The target is a bacterial zinc-dependent peptidase.

Target sequence: MFGSIKHWFQQRRLERARIAEPLWRATVADLPLLAGLNPLERARLHELASLFLAEKALEAAGGLELSPEMGPLIAAQACLPILNLGLHYYRGWHSIILYPEGFLARHDYTDAIGLVHSVHRPLIGEAWERGPVVLSWADVAEARAEPGLNVVIHEMAHKLDMLNGEVNGLPPLHRNMAVADWSRAFNTAYRRLCREVDRGQPTALDPYAAESPGEFFALISEAFFETPRLVIEHYPEVYRQLQDFYRQDPLARSPDRQAPPLASAPPGSTVPE

Starting minibinder sequence: MIKGETEKSLRYLKNSILRRALAKKFRKVYEEYKDEGNPEEMRKQYVKVREETYEEIKGFLAALDRAFE

Computed backbone of the complex, before any changes:
Amino acid sequence: MFGSIKHWFQQRRLERARIAEPLWRATVADLPLLAGLNPLERARLHELASLFLAEKALEAAGGLELSPEMGPLIAAQACLPILNLGLHYYRGWHSIILYPEGFLARHDYTDAIGLVHSVHRPLIGEAWERGPVVLSWADVAEARAEPGLNVVIHEMAHKLDMLNGEVNGLPPLHRNMAVADWSRAFNTAYRRLCREVDRGQPTALDPYAAESPGEFFALISEAFFETPRLVIEHYPEVYRQLQDFYRQDPLARSPDRQAPPLASAPPGSTVPE
Amino acid sequence: MIKGETEKSLRYLKNSILRRALAKKFRKVYEEYKDEGNPEEMRKQYVKVREETYEEIKGFLAALDRAFE
């Protein structure tokens, strides 16, 4: 006996929803940011990704034809942030909509109607407040070849941020975390970035992070998993808060992961204390 | 679907689309201009990209509005 009836039912559900092992291995091999995971972490990620695909409807728009590798590729990236949090952090939304390159430049009213209907599918009321995840397949696929770009993690960070009602850069912190400490670290870093952008200075993060505290959280989360050295070097207090929130230390996993060219960012891109 | 929930869903959908369109293009500007040593020119490129991106997708955003109501 597995020790509890609850554990036994979870094991049966996972077995029915599991991503086939060859497809999973190919998926992980395609994603450089996963190379540093140990065997236990890989197994947990496989379980989470399998359950994620069982709960989230993957839909194509704009004539995109779905293939078997698309779901696992999205799920592996999406589940990395929740590796030590759990799938309940992605509650309240149910759809992932993929679209092909060029779709947004079309002005076909039928395409827009189709997308709206996907958003309106029967969902729990809370699910509608968070909305679907909408991704370009071309952007998702770039994670296999282009380190430092991860649109899936970016959107997942927004979903975590939404859990407290607004996309404001304050996800639901754990009981042992202090909101004041988080807010101090994030506001200090965000204000510095905004000043750098306003002055036209080069920045360590994509200047889109200055659009809002919510975008700052999403982009720094993307960097935390993709280029953790960039985060520890430029935003060490933010790194510590993210480490506590995500319950992960990506730098310890892959301390030599390549970042976008940090060597080309001028030393003066940060304001001295 | 309650009408207020529909409006929230439309707002989130449009924001998600706009965020994705802007973020990728801003990253390209950063990568292209970071080594030129001319921060004022890079800032001008950010403004240009924002305007061009909105023009590129505004028709789709308007079609989403029509599709909701």

All structures and outcomes here are computed rather than measured, with each swap's effect inferred from how a prediction model rates the interface.

Trial 1. What happens with P39H, E56D and F60Y in the binder? P39 rests on target G200 and P202. In the third helix, E56 grazes target L104, A105 and H107, while F60 packs against target F103, L104, A112 and L115.

Result: The swaps are predicted to diminish binding, and the starting design remains the parent. No reliable pose emerges. A tyrosine hydroxyl may suit that greasy patch poorly, but any of the swaps could be responsible.

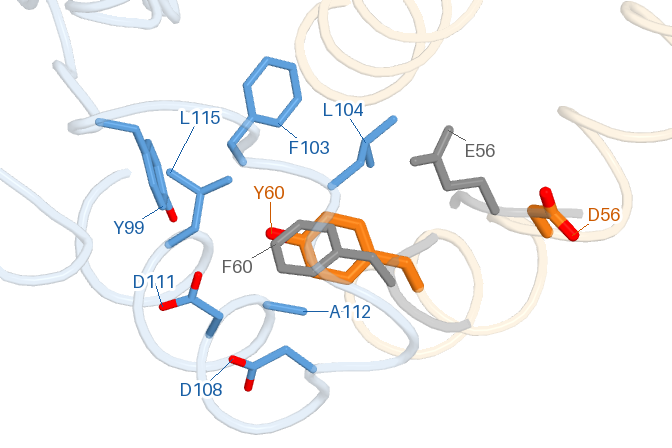
F60Y and E56D near target F103, L104, A112 and L115, with old side chains gray, new ones orange and target residues blue. Here and below, any dashes link polar atoms that lie close in one sampled model; the discussion ignores those that don't recur across predictions.

Trial 2. How do E5T, Y12H and F68I fare? In the first helix, E5 has no steady partner, while Y12 packs on target E129 and R130 and hydrogen-bonds to the E129 backbone. Near the binder's end, F68 touches target H120.

Result: Predicted binding is essentially unchanged, so the parent stays. T5 meets target W128, H12 lies against target G131 and M162, and I68 contacts target V116. The new packing may simply offset what is lost.

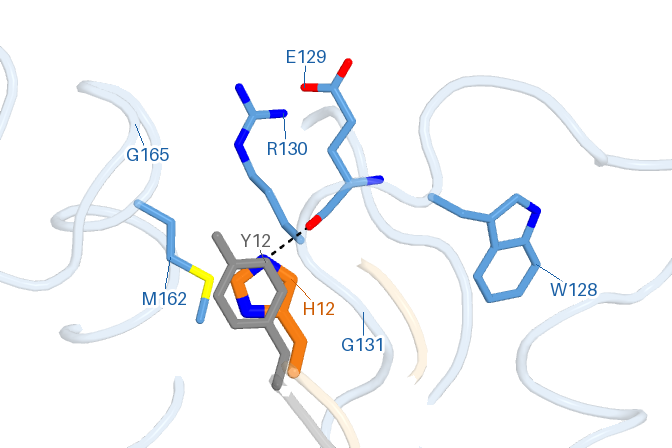
Y12H beside target E129, R130, G131 and M162.

Trial 3. What do Y46R, F60L and R66E do in the third helix? Y46 packs on target P207, F60 covers the patch around target L115, and R66 brushes target Y109.

Result: This set is predicted to boost binding and becomes the parent. E66 packs and hydrogen-bonds with target Y109, which binder A63 now also touches. L60 packs on target H107 and bonds to it through its backbone, while R46 only skims target P207 and E211. The added contacts may outweigh a new like-charge approach between binder E5 and target E129.

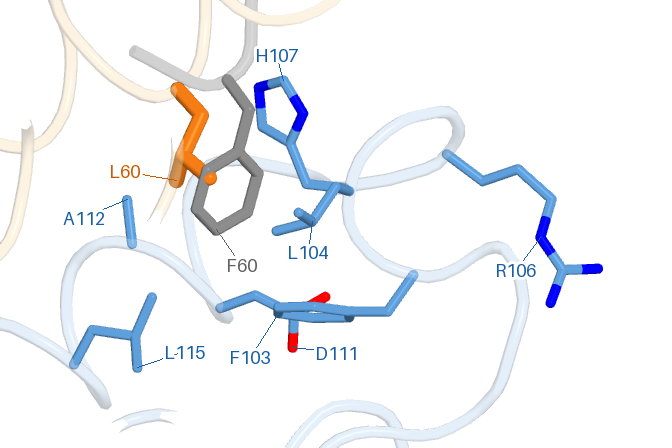
F60L among target F103, L104, H107 and L115.

Trial 4. What follows from F26Y, M42Y and D65E? F26, in the second helix, leans on target Y208. M42 and D65, in the third, have no lasting target contact.

Result: The parent is kept, as the variant is predicted to diminish binding. Its placement is too uncertain for contacts to explain why.

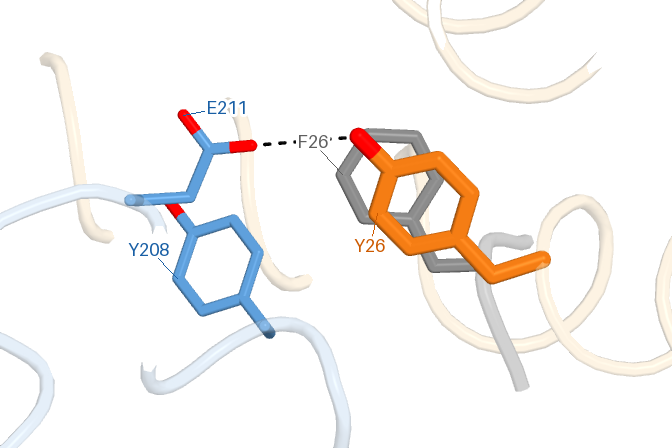
F26Y near target Y208 and E211.

Trial 5. How does the first helix take Y12Q, R19Y and R20Q? In the parent, Y12 hydrogen-bonds to target E155 and touches M162. R19 forms salt bridges with target E155 and E215 and contacts H158 and Y208. R20 also pairs with target E155.

Result: A large boost in binding is predicted, making this the parent. The pose shifts. Q12 hydrogen-bonds to target H158, and Y19 packs on target H154 and Y208 while bonding to E222. Q20 bonds to target Y99 and the backbone of V134 and S136, and binder S16 takes up target E155. Neutral hydrogen-bonding groups may fit here better than bulky charged arginines, though no swap is isolated.

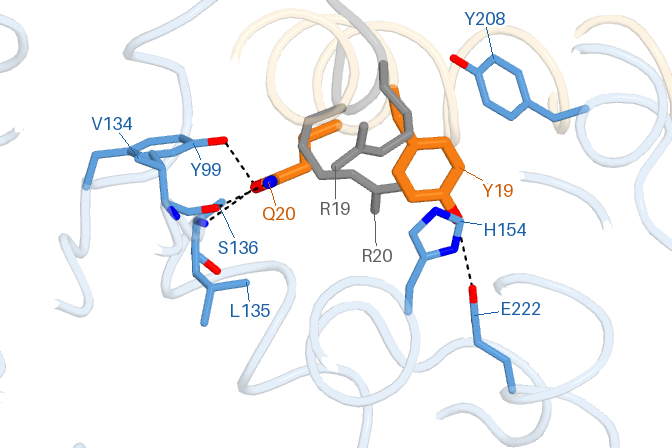
R19Y and R20Q with target Y99, V134, S136, H154, Y208 and E222.

Trial 6. What about S9H, R11H and S16N, also in the first helix? S9 sits against target W128 and R130 and bonds to the E129 backbone. R11 makes a salt bridge with target E166, and S16 hydrogen-bonds to target E155.

Result: These swaps are predicted to diminish binding sharply and are dropped. H9 bonds along the target backbone from E129 to G131, but H11 has no stable partner, and N16 trades the bond to target E155 for one to the V134 backbone. Losing the bonds to those acids may cost more than the new ones repay.

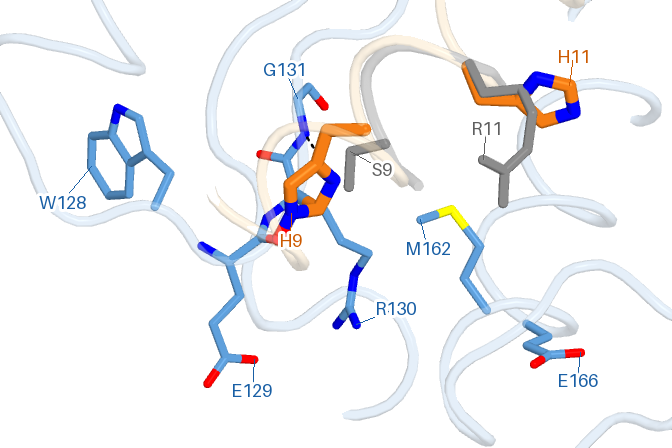
S9H and R11H near target W128, E129, R130 and E166.

Trial 7. Where do F26L, Y33T and A63W lead? F26 packs on target Y208. Y33, in the second helix, and A63, in the third, lightly touch target G200 and V116, respectively.

Result: Predicted binding diminishes greatly, and the parent stands. There is no trustworthy pose. Losing an aromatic partner for target Y208 or crowding the interface with tryptophan are both plausible causes.

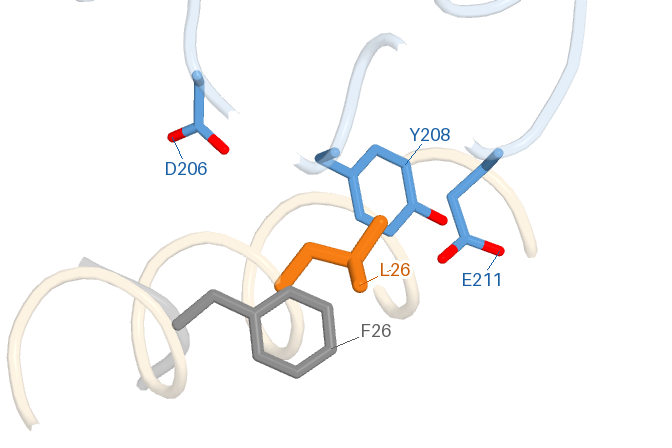
F26L, laid onto the parent's pose, near target D206, Y208 and E211.

Trial 8. What comes of Y33F, R46L and A67L? Y33 grazes target G200, and R46 brushes target P207, Y208 and E211. A67, late in the third helix, packs on target H120 and bonds to it through its backbone.

Result: The trio is set aside because it is predicted to diminish binding. F33 has no steady contact, L46 packs on target P207, and L67 touches target V116 and H120 without the backbone bond. The pose shifts, separating binder L13, Q20 and L60 from target V119, Y99 and L115, respectively. Extra local packing may come at the expense of the wider fit.

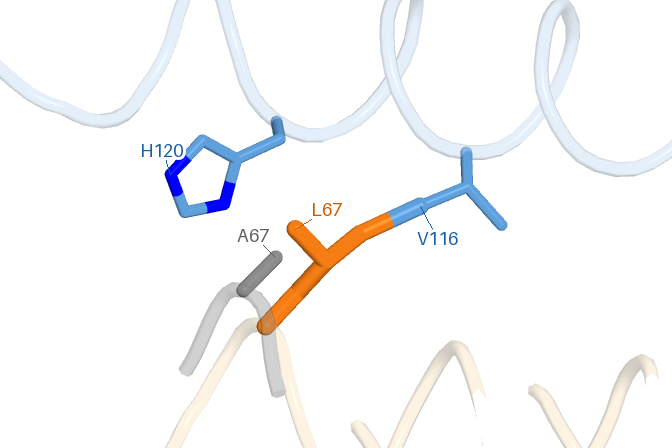
A67L beside target V116 and H120.

Trial 9. What is the effect of Q20H, R50I and A67L? Q20 bonds to target Y99, V134 and S136 and packs on V151. R50, in the third helix, forms a salt bridge with target E211, and A67 rests on target H120.

Result: A steep fall in binding is predicted, so the parent stays. No dependable pose is found. Isoleucine cannot keep the salt bridge, and histidine may not reproduce glutamine's bonds, but the causes cannot be separated.

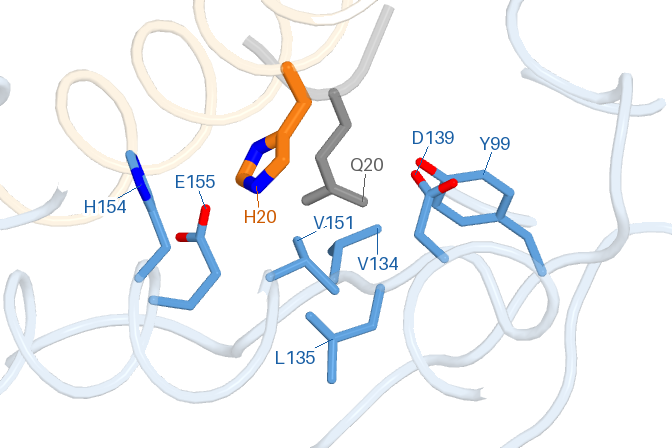
Q20H, overlaid on the parent's pose, near target Y99, V134 and V151.

Trial 10. What does E56D do alone? Binder E56 makes only glancing contact with target L104, A105 and H107.

Result: This single swap is predicted to diminish binding severely and is discarded. The binder has no convincing placement, which such light contacts do not explain. Aspartate keeps the charge but is shorter and less favorable in helices, so it may unsettle the third helix. It could also have contributed in trial 1.

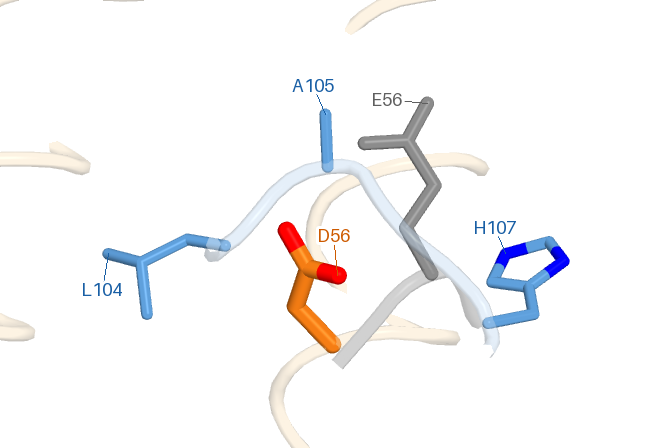
E56D, overlaid on the parent's pose, near target L104, A105 and H107.

Trial 11. How do N15S, A23G and M42Y turn out? N15, in the first helix, brushes target Y208. A23, in the following loop, has no steady partner, and M42 grazes target G200.

Result: Together they are predicted to boost binding and are carried forward. S15 hydrogen-bonds to target Y208 and E215, G23 skims target D206, and Y42 packs on target G200. Binder L18 gains target Y208, although binder I17 and Q20 lose target L104 and Y99, respectively. Small serine may let the helix settle against target Y208. M42Y, also in trial 4, is evidently tolerated in this setting.

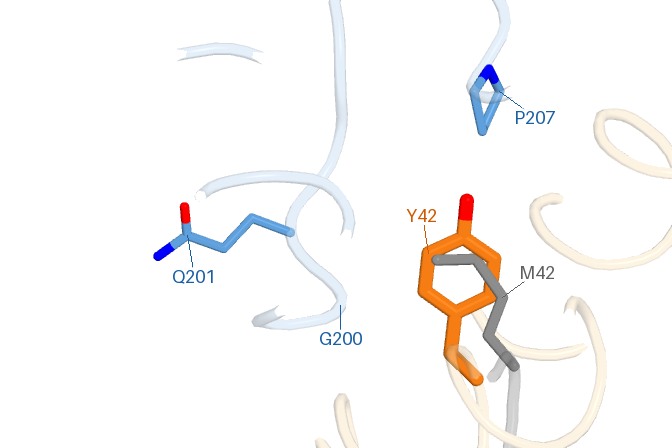
M42Y beside target G200, Q201 and P207.

Trial 12. What happens with E5F, Q20L and R46F? E5 grazes target E129. Q20 packs on target F103 and V151 and bonds to the V134 and S136 backbone. R46 packs on target V197 and P207 and bonds to the V197 backbone.

Result: Binding is predicted to diminish drastically, leaving the parent in place. No reliable pose forms. The hydrophobic side chains at 20 and 46 cannot make hydrogen bonds, which may account for the loss.

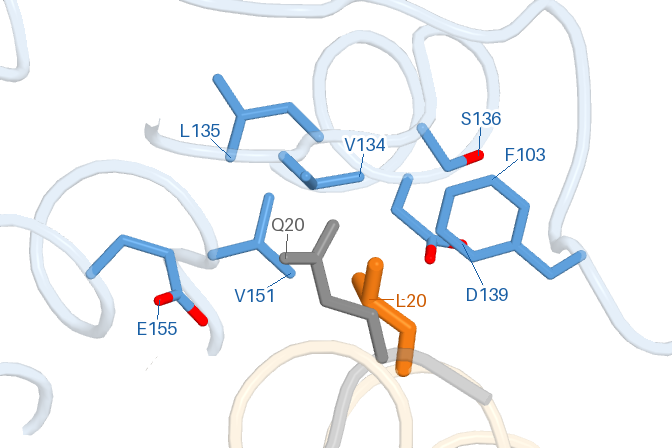
Q20L among target F103, V134, S136 and V151.

Trial 13. How do K8Y, P39V and L60D fare? K8, in the first helix, pairs with target E166 and bonds to the G165 backbone. P39 touches target G200, and L60 packs on target F103 and L115.

Result: The parent is retained, since this variant is predicted to diminish binding greatly. Its pose is uncertain. Removing a salt bridge and putting a charge against a greasy patch could each be costly.

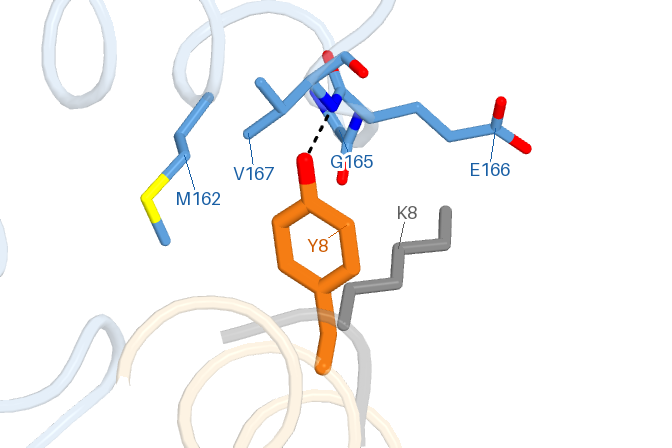
K8Y near target G165, E166 and V167.

Trial 14. What does E5K do by itself? Binder E5 makes only faint contact with target E129, another acid.

Result: The swap is predicted to boost binding and is kept. K5 packs on target E129 and forms a salt bridge, while binder I17 and Q20 regain target L104 and Y99, respectively. Opposite charges likely explain the gain, consistent with no gain from the sets carrying uncharged threonine or phenylalanine here.

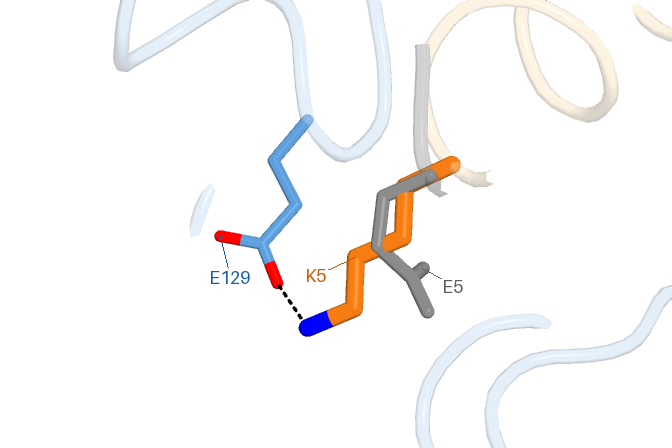
E5K beside target E129.

The best design overall comes from trial 14 and is predicted to bind far better than the start. It carries E5K, Y12Q, N15S, R19Y, R20Q, A23G, M42Y, Y46R, F60L and R66E.

Final sequence: MIKGKTEKSLRQLKSSILYQALGKKFRKVYEEYKDEGNPEEYRKQRVKVREETYEEIKGLLAALDEAFE

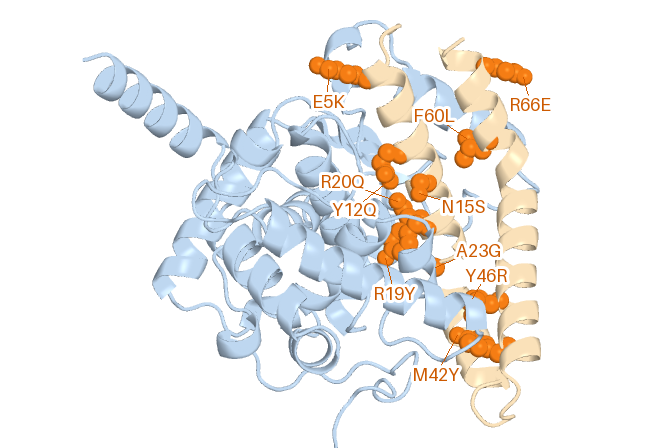
The whole final complex, with the target pale blue, the binder pale orange and side chains that differ from the start as orange spheres.

The predictions favor positive binder residues facing the target's outlying acids: K5 at E129, K8 at E166, K24 at E142 and E146, and R50 at E211. Around target H154, E155 and H158 they favor neutral hydrogen bonders, namely binder Q12, S15, S16, Y19 and Q20. Hydrophobic packing completes the interface: binder L18, L22 and F26 meet target Y208, while L13, L60, L64 and F68 cover target L115, V116, V119 and W128.

The predictions disfavor aspartate at binder position 56. More tentatively, because these swaps came in groups, they argue against replacing Q20 or F26, putting hydrophobic residues at 46 or 50, placing a charge at 60, or enlarging the small residues at 9, 16, 63 and 67.